Side-chain requirements for a nanobody against ribonuclease 3

The site on ribonuclease 3 from Verrucomicrobiota posed a problem of mixed chemistry. Its largely helical surface placed nonpolar side chains beside exposed arginines, so a binder had to cover hydrophobic groups without leaving charges stranded. All structures and binding changes described here were computed, and none was checked by measurement.

Target sequence, possibly a single domain: MHPLEERIGYKFRNPLLLAEALTHPSLGHETQQRHFDNQRLEFLGDAILQLVITEYLFGHFGDQPEGQLTKLRSRLVSRDALKAHAAALDLGQFLLMGRGEEASGGRARISTLADAFEAVIGAIYLDGGLEKTRRFILAQAQQDLAQLAEEPVDINPKGHLQELLQSISPRSPVYEVLSQTGPEHDKRFVVQAVWEGIVLGKGYGRSKKQAETAAAEEAMELKRWKKAKRAVSPRDESVRKTDKIDRKKKSKS

Starting nanobody, numbered sequentially along the chain: QVQLVESVGGLVQPGDSLRLSCAASGPTFKYVIWAWFRQVPGKEREFVSHISWDGSTDYADSVEGRFTISRDSAKRTVYLQMNTLAPEDTAAYYCAAIYYEETSRGYFLLGYSWGQGTLVTVSS

Backbone model:
């Protein structure tokens, strides 16, 4: 059994599918088999990965709106996430690549590792079908999925941002459209959230509402108002007065 | 580079048998998986059978029980015995070899080669 098969928990019936999934395009300049690199398998694997992750989120996060599910999916299938899965499988050491690509550090490159991980997904799918591929994908994503289940969910980030900022100042954030492009039936919006002259975050969407929500989400992540308020005094006087009052009571007593 | 050359195929009648061979030349490797594939024009290449260095074999469902893969390590040759041929078996047949190196961590993939293909036609 190939050592990678033990790591992925799948034994290939067609051994060339695994070999092709492990073949970087750079090898084509150095062999007679230029048409059997991992690019087509990566193309297929990307679709299968999207399907499996989308199914999982739909079934396990059923109380969340579509915009939040899209955000979670993007994190789970990001290039960095896929590279991390490839690294956990030690996939880089099994890759076939051209000598120049190897010399330039290709075995550790994010794009190379992420592409190879998707190619392995495509290979398992062609060899063993969707159910075996689903098991592989979910096993690799298990820790990421568990972490998402424990994270708080903000389904009203505009409202929450407004409440938070109003605890600091009576002024509310305003949302400004930076650009609006595309035809009338497929418009794209870029919006920024601004509060007291500070750009708190930017967002993208297919409607103003979606873009504003995304801008509020980024603002909640970046917390740029804390930087401005930190210059005023991070430890307010009420906390220090409470400590001093306790000390004065104790000493008079 | 390992080079693979298939035997000449042929034109046969339904129910006939045919034996293909594939001989390797060039560098030798201790750990090789030999495989046969076939391709009907306009369709994707499909897996037929493989034999691993430990002698274990596997077959596509469409050929299991009718086809037998074997090898002669001394001659560096792999064979495909095709029995009870039907018009559906008409295709270009390719052999392939996948090479490994033994390491402390198991078997490391070194590369693979394809043959040029040979046509087998089963008349309808």
């Amino acid at each position: 059994m190939h050592p990678l098969e033990e790591r992925i928990g799948y034994k290939f019936r067609n051994p060339l599918l695994l070999a092709e999934a492990l073949t970087h395009p750079s090898l084509g300049h150095e062999t007679q088999q230029r048409h059997f690199d991992n690019q087509r398998l990566e193309f297929l694997g990307d679709a299968i990965l999207q399907l499996v992750i989308t199914e999982y989120l739909f079934g396990h996060f059923g109380d969340q709106p579509e915009g939040q599910l899209t955000k979670l999916r993007s994190r789970l299938v990001s290039r960095d996430a896929l590279k991390a899965h490839a690294a956990a499988l030690d996939l880089g050491q099994f890759l076939l690549m051209g000598r120049g690509e190897e010399a330039s550090g290709g075995r550790a490159r994010i794009s190379t590792l992420a592409d190879a991980f998707e190619a392995v997904i495509g290979a398992i799918y062609l060899d063993g079908g969707l159910e075996k591929t689903r098991r592989f994908i979910l096993a690799q994503a298990q820790q990421d999925l568990a972490q998402l289940a424990e994270e708080p969910v903000d389904i009203n980030p505009k409202g929450h941002l407004q409440e938070l900022l109003q605890s600091i100042s009576p002024r509310s954030p305003v949302y400004e459209v930076l650009s609006q492009t595309g035809p009338e039936h497929d418009k794209r919006f870029v919006v920024q959230a601004v509060w007291e002259g500070i750009v708190l975050g930017k967002g993208y969407g297919r409607s103003k509402k979606q873009a504003e929500t995304a801008a509020a989400e980024e603002a909640m992540e970046l917390k740029r108002w804390k930087k401005a308020k930190r210059a005023v005094s991070p430890r307010d006087e009420s906390v220090r007065k409470t400590d001093k009052i306790d000390r004065k009571k104790k000493s008079k007593s | 580079q390992v080079q693979l050359v298939e035997s000449v195929g042929g034109l046969v009648q339904p129910g006939d048998s045919l034996r293909l061979s594939c001989a390797a030349s060039g560098p030798t490797f201790k750990y090789v998986i030999w495989a046969w594939f076939r391709q009907v024009p306009g369709k994707e290449r499909e897996f037929v059978s493989h034999i691993s260095w430990d002698g274990s074999t596997d077959y596509a469902d469409s050929v299991e029980g009718r086809f037998t893969i074997s090898r002669d390590s001394a001659k560096r040759t792999v064979y495909l015995q095709m029995n009870t041929l039907a018009p559906e078996d008409t295709a270009a047949y390719y052999c392939a070899a996948i090479y490994y190196e033994e390491t402390s961590r198991g078997y490391f993939l070194l590369g693979y080669s394809w043959g040029q293909g040979t046509l087998v036609t089963v008349s309808s």

In the starting model, the binder's CDR2 met target Arg13, while CDR3 lay across target Pro15, Leu16, Ala19 and Phe36. This nanobody was the initial working design, the best so far, against which substitutions were compared.

According to the prediction, A96V, I98W and F108Q together made the binder worse at holding the target. In CDR3, Ala96 had grazed target Leu16, Ile98 had rested on Pro15 and Leu16, and Phe108 on Gln93 and Phe94. No reliable complex emerged, so crowding near Leu16 could not be distinguished from loss of the aromatic contact.

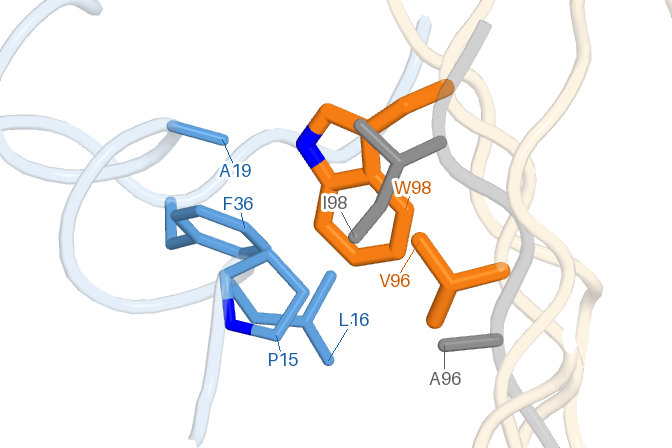
I98W and A96V near target Pro15, Leu16, Ala19 and Phe36, with old side chains gray, new ones orange and target residues blue. In every panel, a dashed line is a polar contact in that particular model; a bond that most other predictions lack is treated as absent in the text.

The model indicated impaired binding for D58G, Y59I and G106I. The binder's Asp58 had formed a salt bridge with target Arg13, the Tyr59 backbone had hydrogen-bonded to the same arginine, and Gly106 had skimmed target Pro3. Removing the carboxylate was a plausible cost, but the design could not be placed confidently and no substitution was isolated.

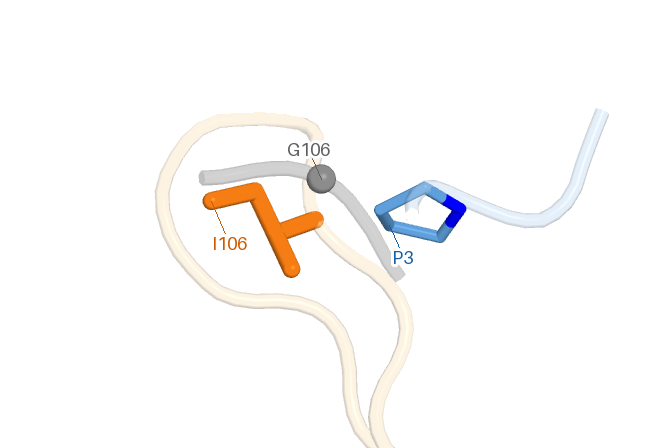
G106I beside target Pro3.

Put simply, A96Y was expected to make the binder stick less tightly. Alanine had only brushed target Leu16, and with tyrosine there was no dependable binding arrangement, suggesting too little room for a ring.

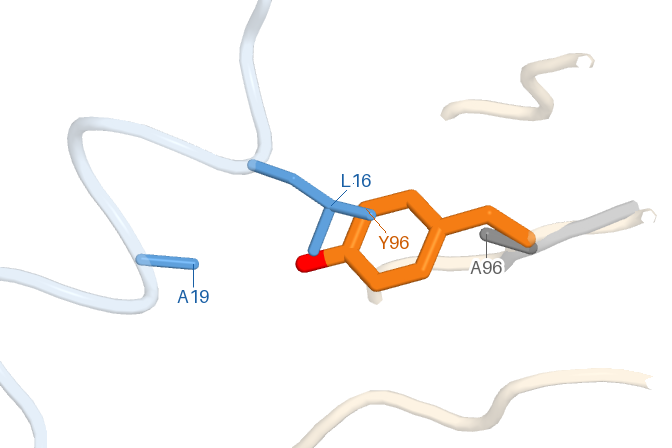
A96Y laid onto the earlier design's pose, near target Leu16 and Ala19.

Relative to the working design, L110V strengthened the predicted association and was carried forward. Both side chains made only glancing contact with target Leu96, but the backbone of the binder's neighbouring Leu109 gained a hydrogen bond to target His2. The shorter, branched valine may have helped indirectly by adjusting CDR3.

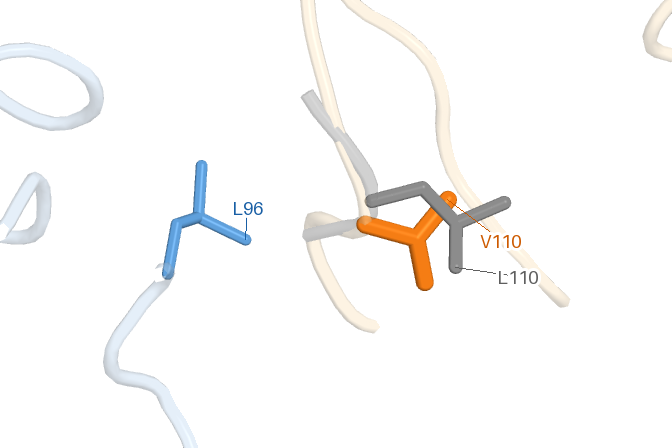
L110V beside target Leu96.

D58E, R105T and F108S were predicted to loosen the binder's hold. Glu58 kept the charge of aspartate but lost the salt bridge to target Arg13. Thr105 removed a positive charge near target Arg7, while Ser108 gave up phenylalanine's packing against Pro3, Gln93 and Phe94 and merely grazed Gln93. The backbone bond to target His2 also disappeared. These losses apparently outweighed any relief of repulsion.

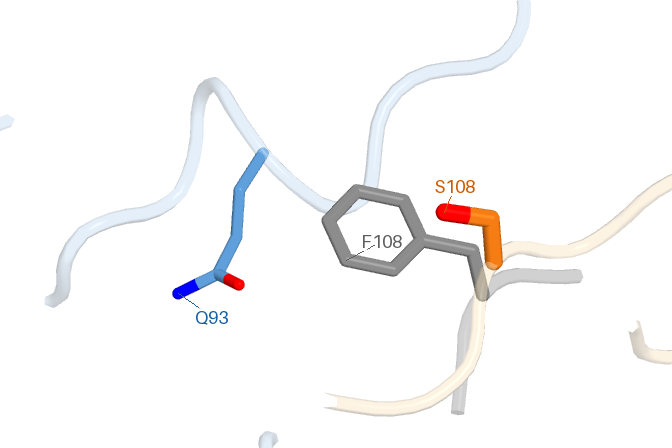
F108S near target Gln93, with the old binder laid onto the new pose.

For H50F, Y107W and Y112F, the model returned essentially unaltered binding, and the working design stayed as it was. Phe50 remained against target Pro15 but lacked histidine's hydrogen bond to the Arg13 backbone. Trp107, like tyrosine, hardly reached the target's N terminus. Phe112 lost hydrogen bonds to target Thr23 and the Phe36 backbone but extended its packing to Leu27 and Gln33, which may have compensated.

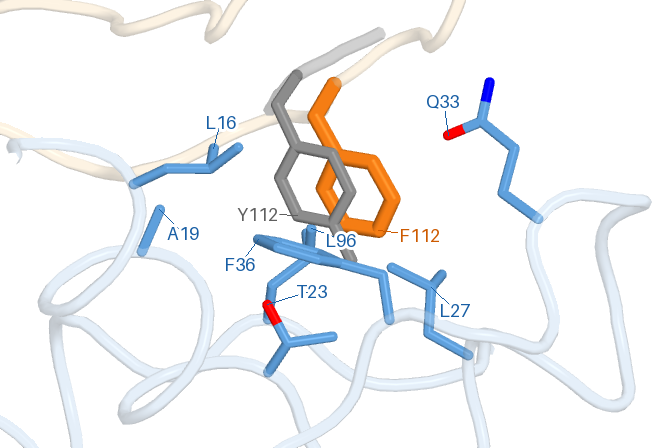
Y112F among target Leu16, Ala19, Thr23, Leu27, Gln33, Phe36 and Leu96.

Y100Q was expected to make the binder stick less well. The CDR3 tyrosine had lain against target His2, whereas glutamine scarcely reached it. A flexible amide was probably a poor replacement for the broad phenolic ring.

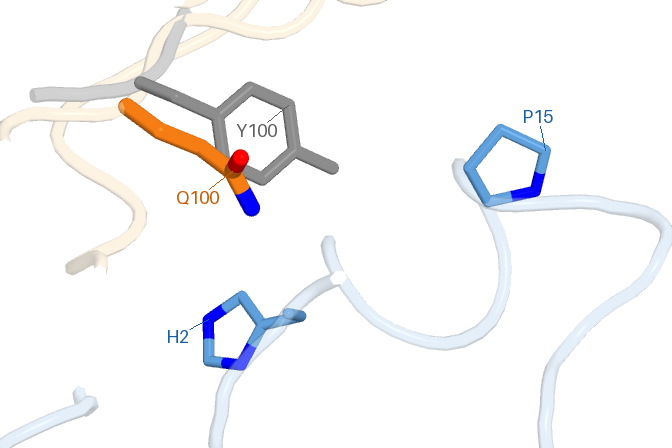
Y100Q near target His2 and Pro15.

Compared with the working design, D58Y greatly weakened the computed association. Tyrosine still touched and hydrogen-bonded to target Arg13, but could not form a salt bridge. The binder shifted, its Tyr59 and Asp61 lost their bonds to Arg13, and its Tyr100 left target His2. The short carboxylate thus appeared to hold a wider network in register.

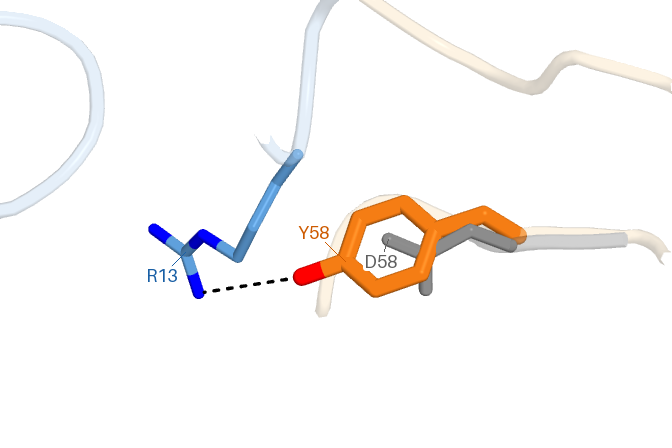
D58Y beside target Arg13.

According to the prediction, G111I made the binder far worse at holding the target. The CDR3 glycine had been in faint contact with target Leu96, and the isoleucine design yielded no trustworthy complex. A bulky, branched residue may have lacked space or disfavoured the backbone shape that glycine allowed.

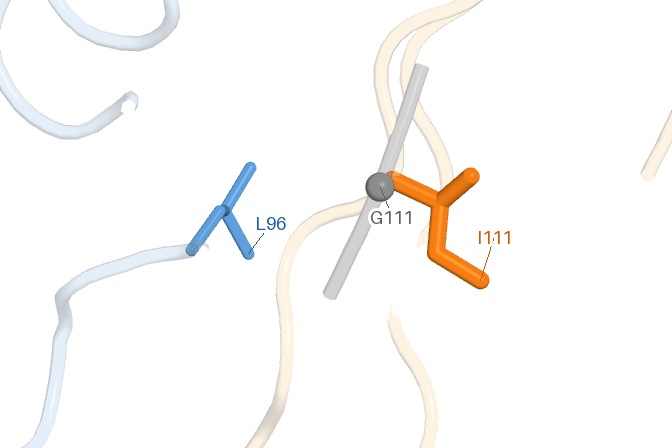
G111I laid onto the earlier design's pose, beside target Leu96.

Modelling of Y59R, G111N and Y112N pointed to impaired binding. Arg59 lost the backbone bond to target Arg13, while Asn111 still brushed target Leu96. Asn112 kept the hydrogen bond to target Thr23 but lost the ring's packing on Thr23, Phe36 and Leu96, along with its bond to the Phe36 backbone. Hydrogen bonds from the binder's His50 and Leu109 also vanished, and new contacts with target Ala19 and Leu22 evidently did not make up the deficit.

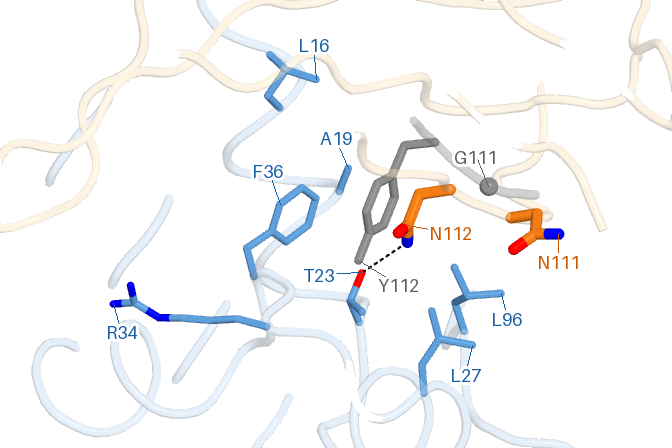
Y112N and G111N near target Leu16, Ala19, Thr23, Phe36 and Leu96.

Together, Y100F, L109I and Y112W were expected to make the binder stick more tightly, and all were carried forward. Ile109 kept the backbone bond to target His2 and the contact with Ala19, exchanging Leu96 for packing against His2 and Leu18. Trp112 retained a hydrogen bond to target Thr23 and packed against Thr23, His29 and Phe36, consistent with an indole offering both a donor and a broad face. Phe100, however, lost contact with target His2, and the binder's Phe108 left Gln93. No single substitution could be credited.

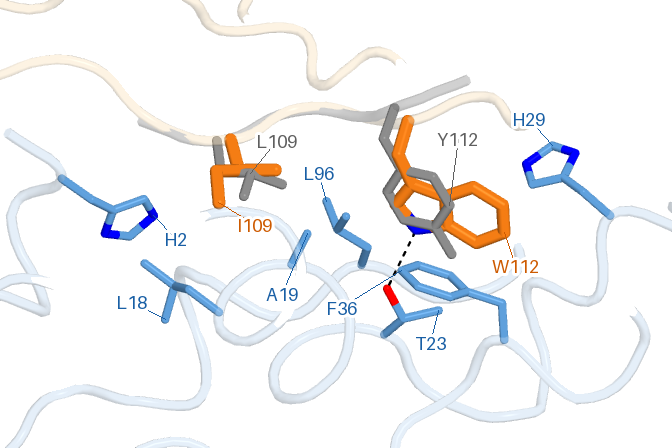
Y112W and L109I among target His2, Leu18, Ala19, Thr23, His29, Phe36 and Leu96.

Against this new working design, R105A, G106A and V110P sharply weakened the predicted association. Arg105 had hydrogen-bonded to target Gln93 despite lying near Arg7, while Gly106 and Val110 had grazed target Met1 and Leu96, respectively. No convincing complex was found. Restricting the CDR3 backbone with alanine and proline was one possible cause, and loss of the hydrogen bond another.

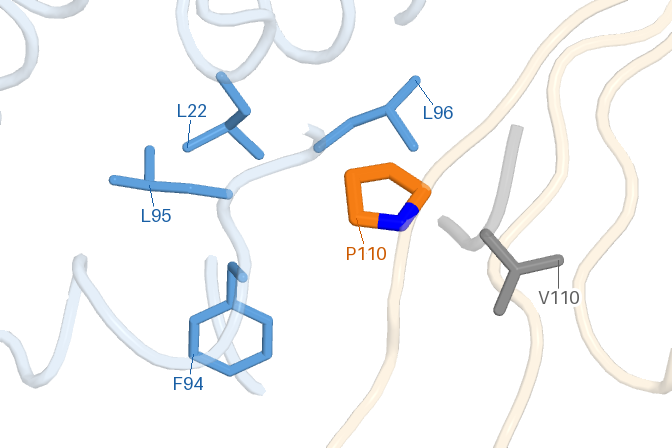
V110P near target Leu22, Phe94, Leu95 and Leu96.

By the prediction, Y107W alone left the binder much worse at holding the target. Both rings only skimmed target Met1, His2 and Pro3, so the contacts did not explain the loss. The same substitution had appeared in a neutral combination on an earlier background, showing that tolerance within a group need not transfer.

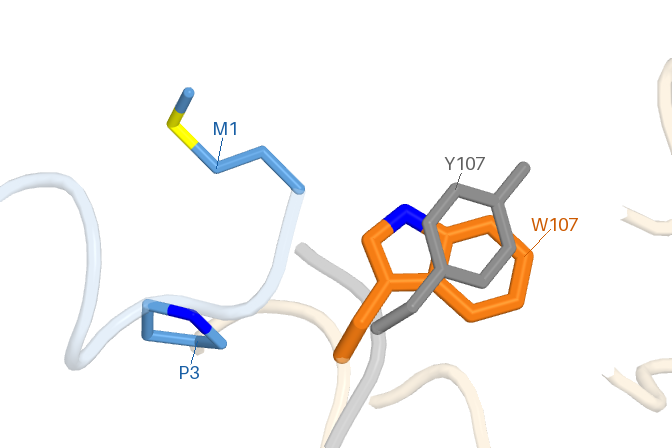
Y107W near target Met1 and Pro3.

The model indicated severely impaired binding for D58G, G106Y and Y107P, and could not place the binder reliably. This design removed the salt bridge to target Arg13 and altered two CDR3 residues that had lightly touched the target's N terminus. Either the missing charge or a distorted loop could have been responsible.

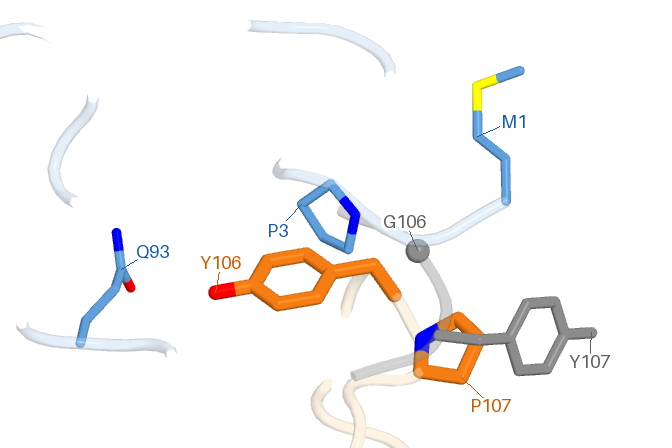
G106Y and Y107P laid onto the earlier design's pose, near target Met1, Pro3 and Gln93.

I109Y was expected to make the binder stick far less tightly. Tyrosine preserved the backbone bond to target His2 and the Ala19 contact, but traded packing against His2 and Leu18 for Leu22 and Leu96. It also hydrogen-bonded to target Thr23, while the binder's Trp112 lost that bond and Ile98 left target Pro15. The longer side chain seemed to make its contacts at its neighbours' expense.

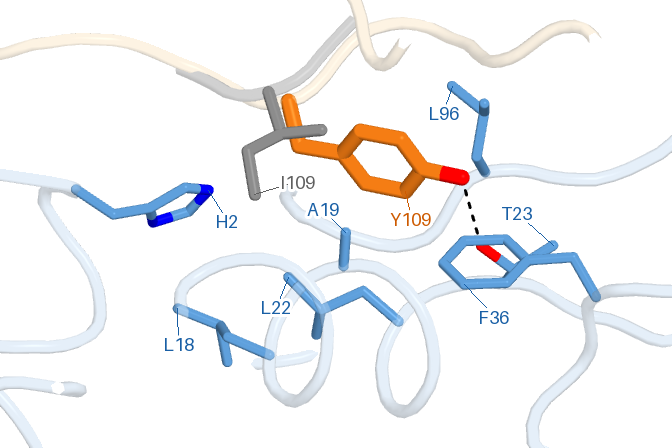
I109Y among target His2, Leu18, Ala19, Leu22, Thr23, Phe36 and Leu96.

Relative to the working design, A96L greatly weakened the modelled association. Leucine rested on target Leu16, as alanine by now did, but the binder's Ile98 lost Leu16, Ile109 lost Leu18, and Trp112 lost its bond to Thr23. New contacts with target His2 and Leu96 did not compensate. As with the other enlargements here, extra volume probably disturbed a close fit.

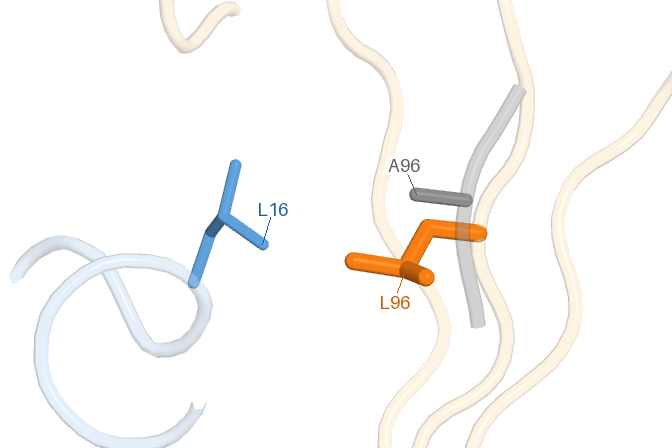
A96L beside target Leu16.

According to the prediction, F100Y made the binder better at holding the target, and it was retained. Phenylalanine had made no persistent contact, and the restored tyrosine only brushed target Pro15, so the contacts explained little. The reversal suggested that the earlier gain had come from L109I, Y112W or both, in spite of Y100F.

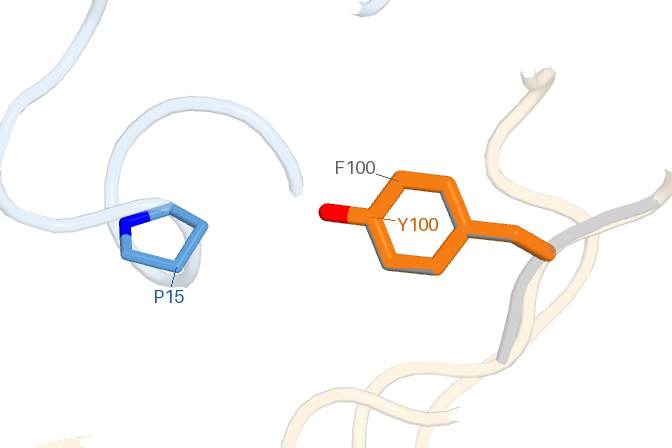
F100Y near target Pro15.

The best design overall therefore carried L109I, L110V and Y112W. It was predicted to bind far better than the starting nanobody, with a confidently modelled interface.

Final sequence: QVQLVESVGGLVQPGDSLRLSCAASGPTFKYVIWAWFRQVPGKEREFVSHISWDGSTDYADSVEGRFTISRDSAKRTVYLQMNTLAPEDTAAYYCAAIYYEETSRGYFIVGWSWGQGTLVTVSS

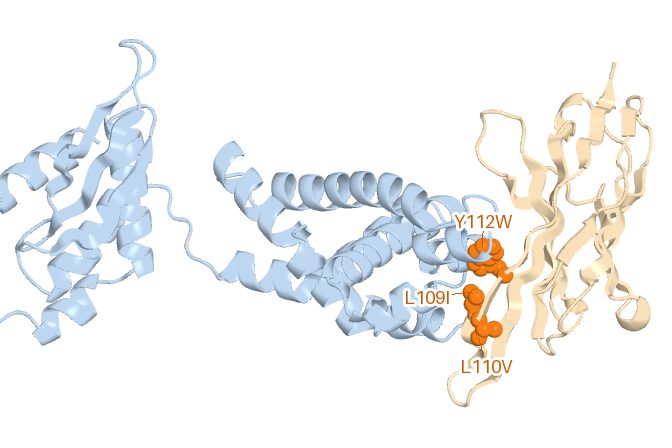
The final complex, with the target pale blue, the binder pale orange and side chains differing from the start as orange spheres.

The predictions favoured a binder that met target Arg13 with Asp58, supported by Asp61, His50 and the Tyr59 backbone. On the nonpolar surface they favoured small Ala96 beside Ile98 at target Pro15 and Leu16, compact Ile109 against target Leu18 and Ala19 with its backbone bonded to His2, and an aromatic residue at 112, with tryptophan covering target Phe36 and bonding to Thr23. Phe108 covered target Pro3 and Phe94, and framework residues Glu44 and Arg45 paired with target Arg40 and Glu20, although these roles were never tested singly. Tyr100, Tyr107, Val110 and Gly111 were preferred despite little direct contact. The changes to avoid, on this computed evidence, were replacement of Asp58 and added bulk at binder positions 96, 107, 109 and 111.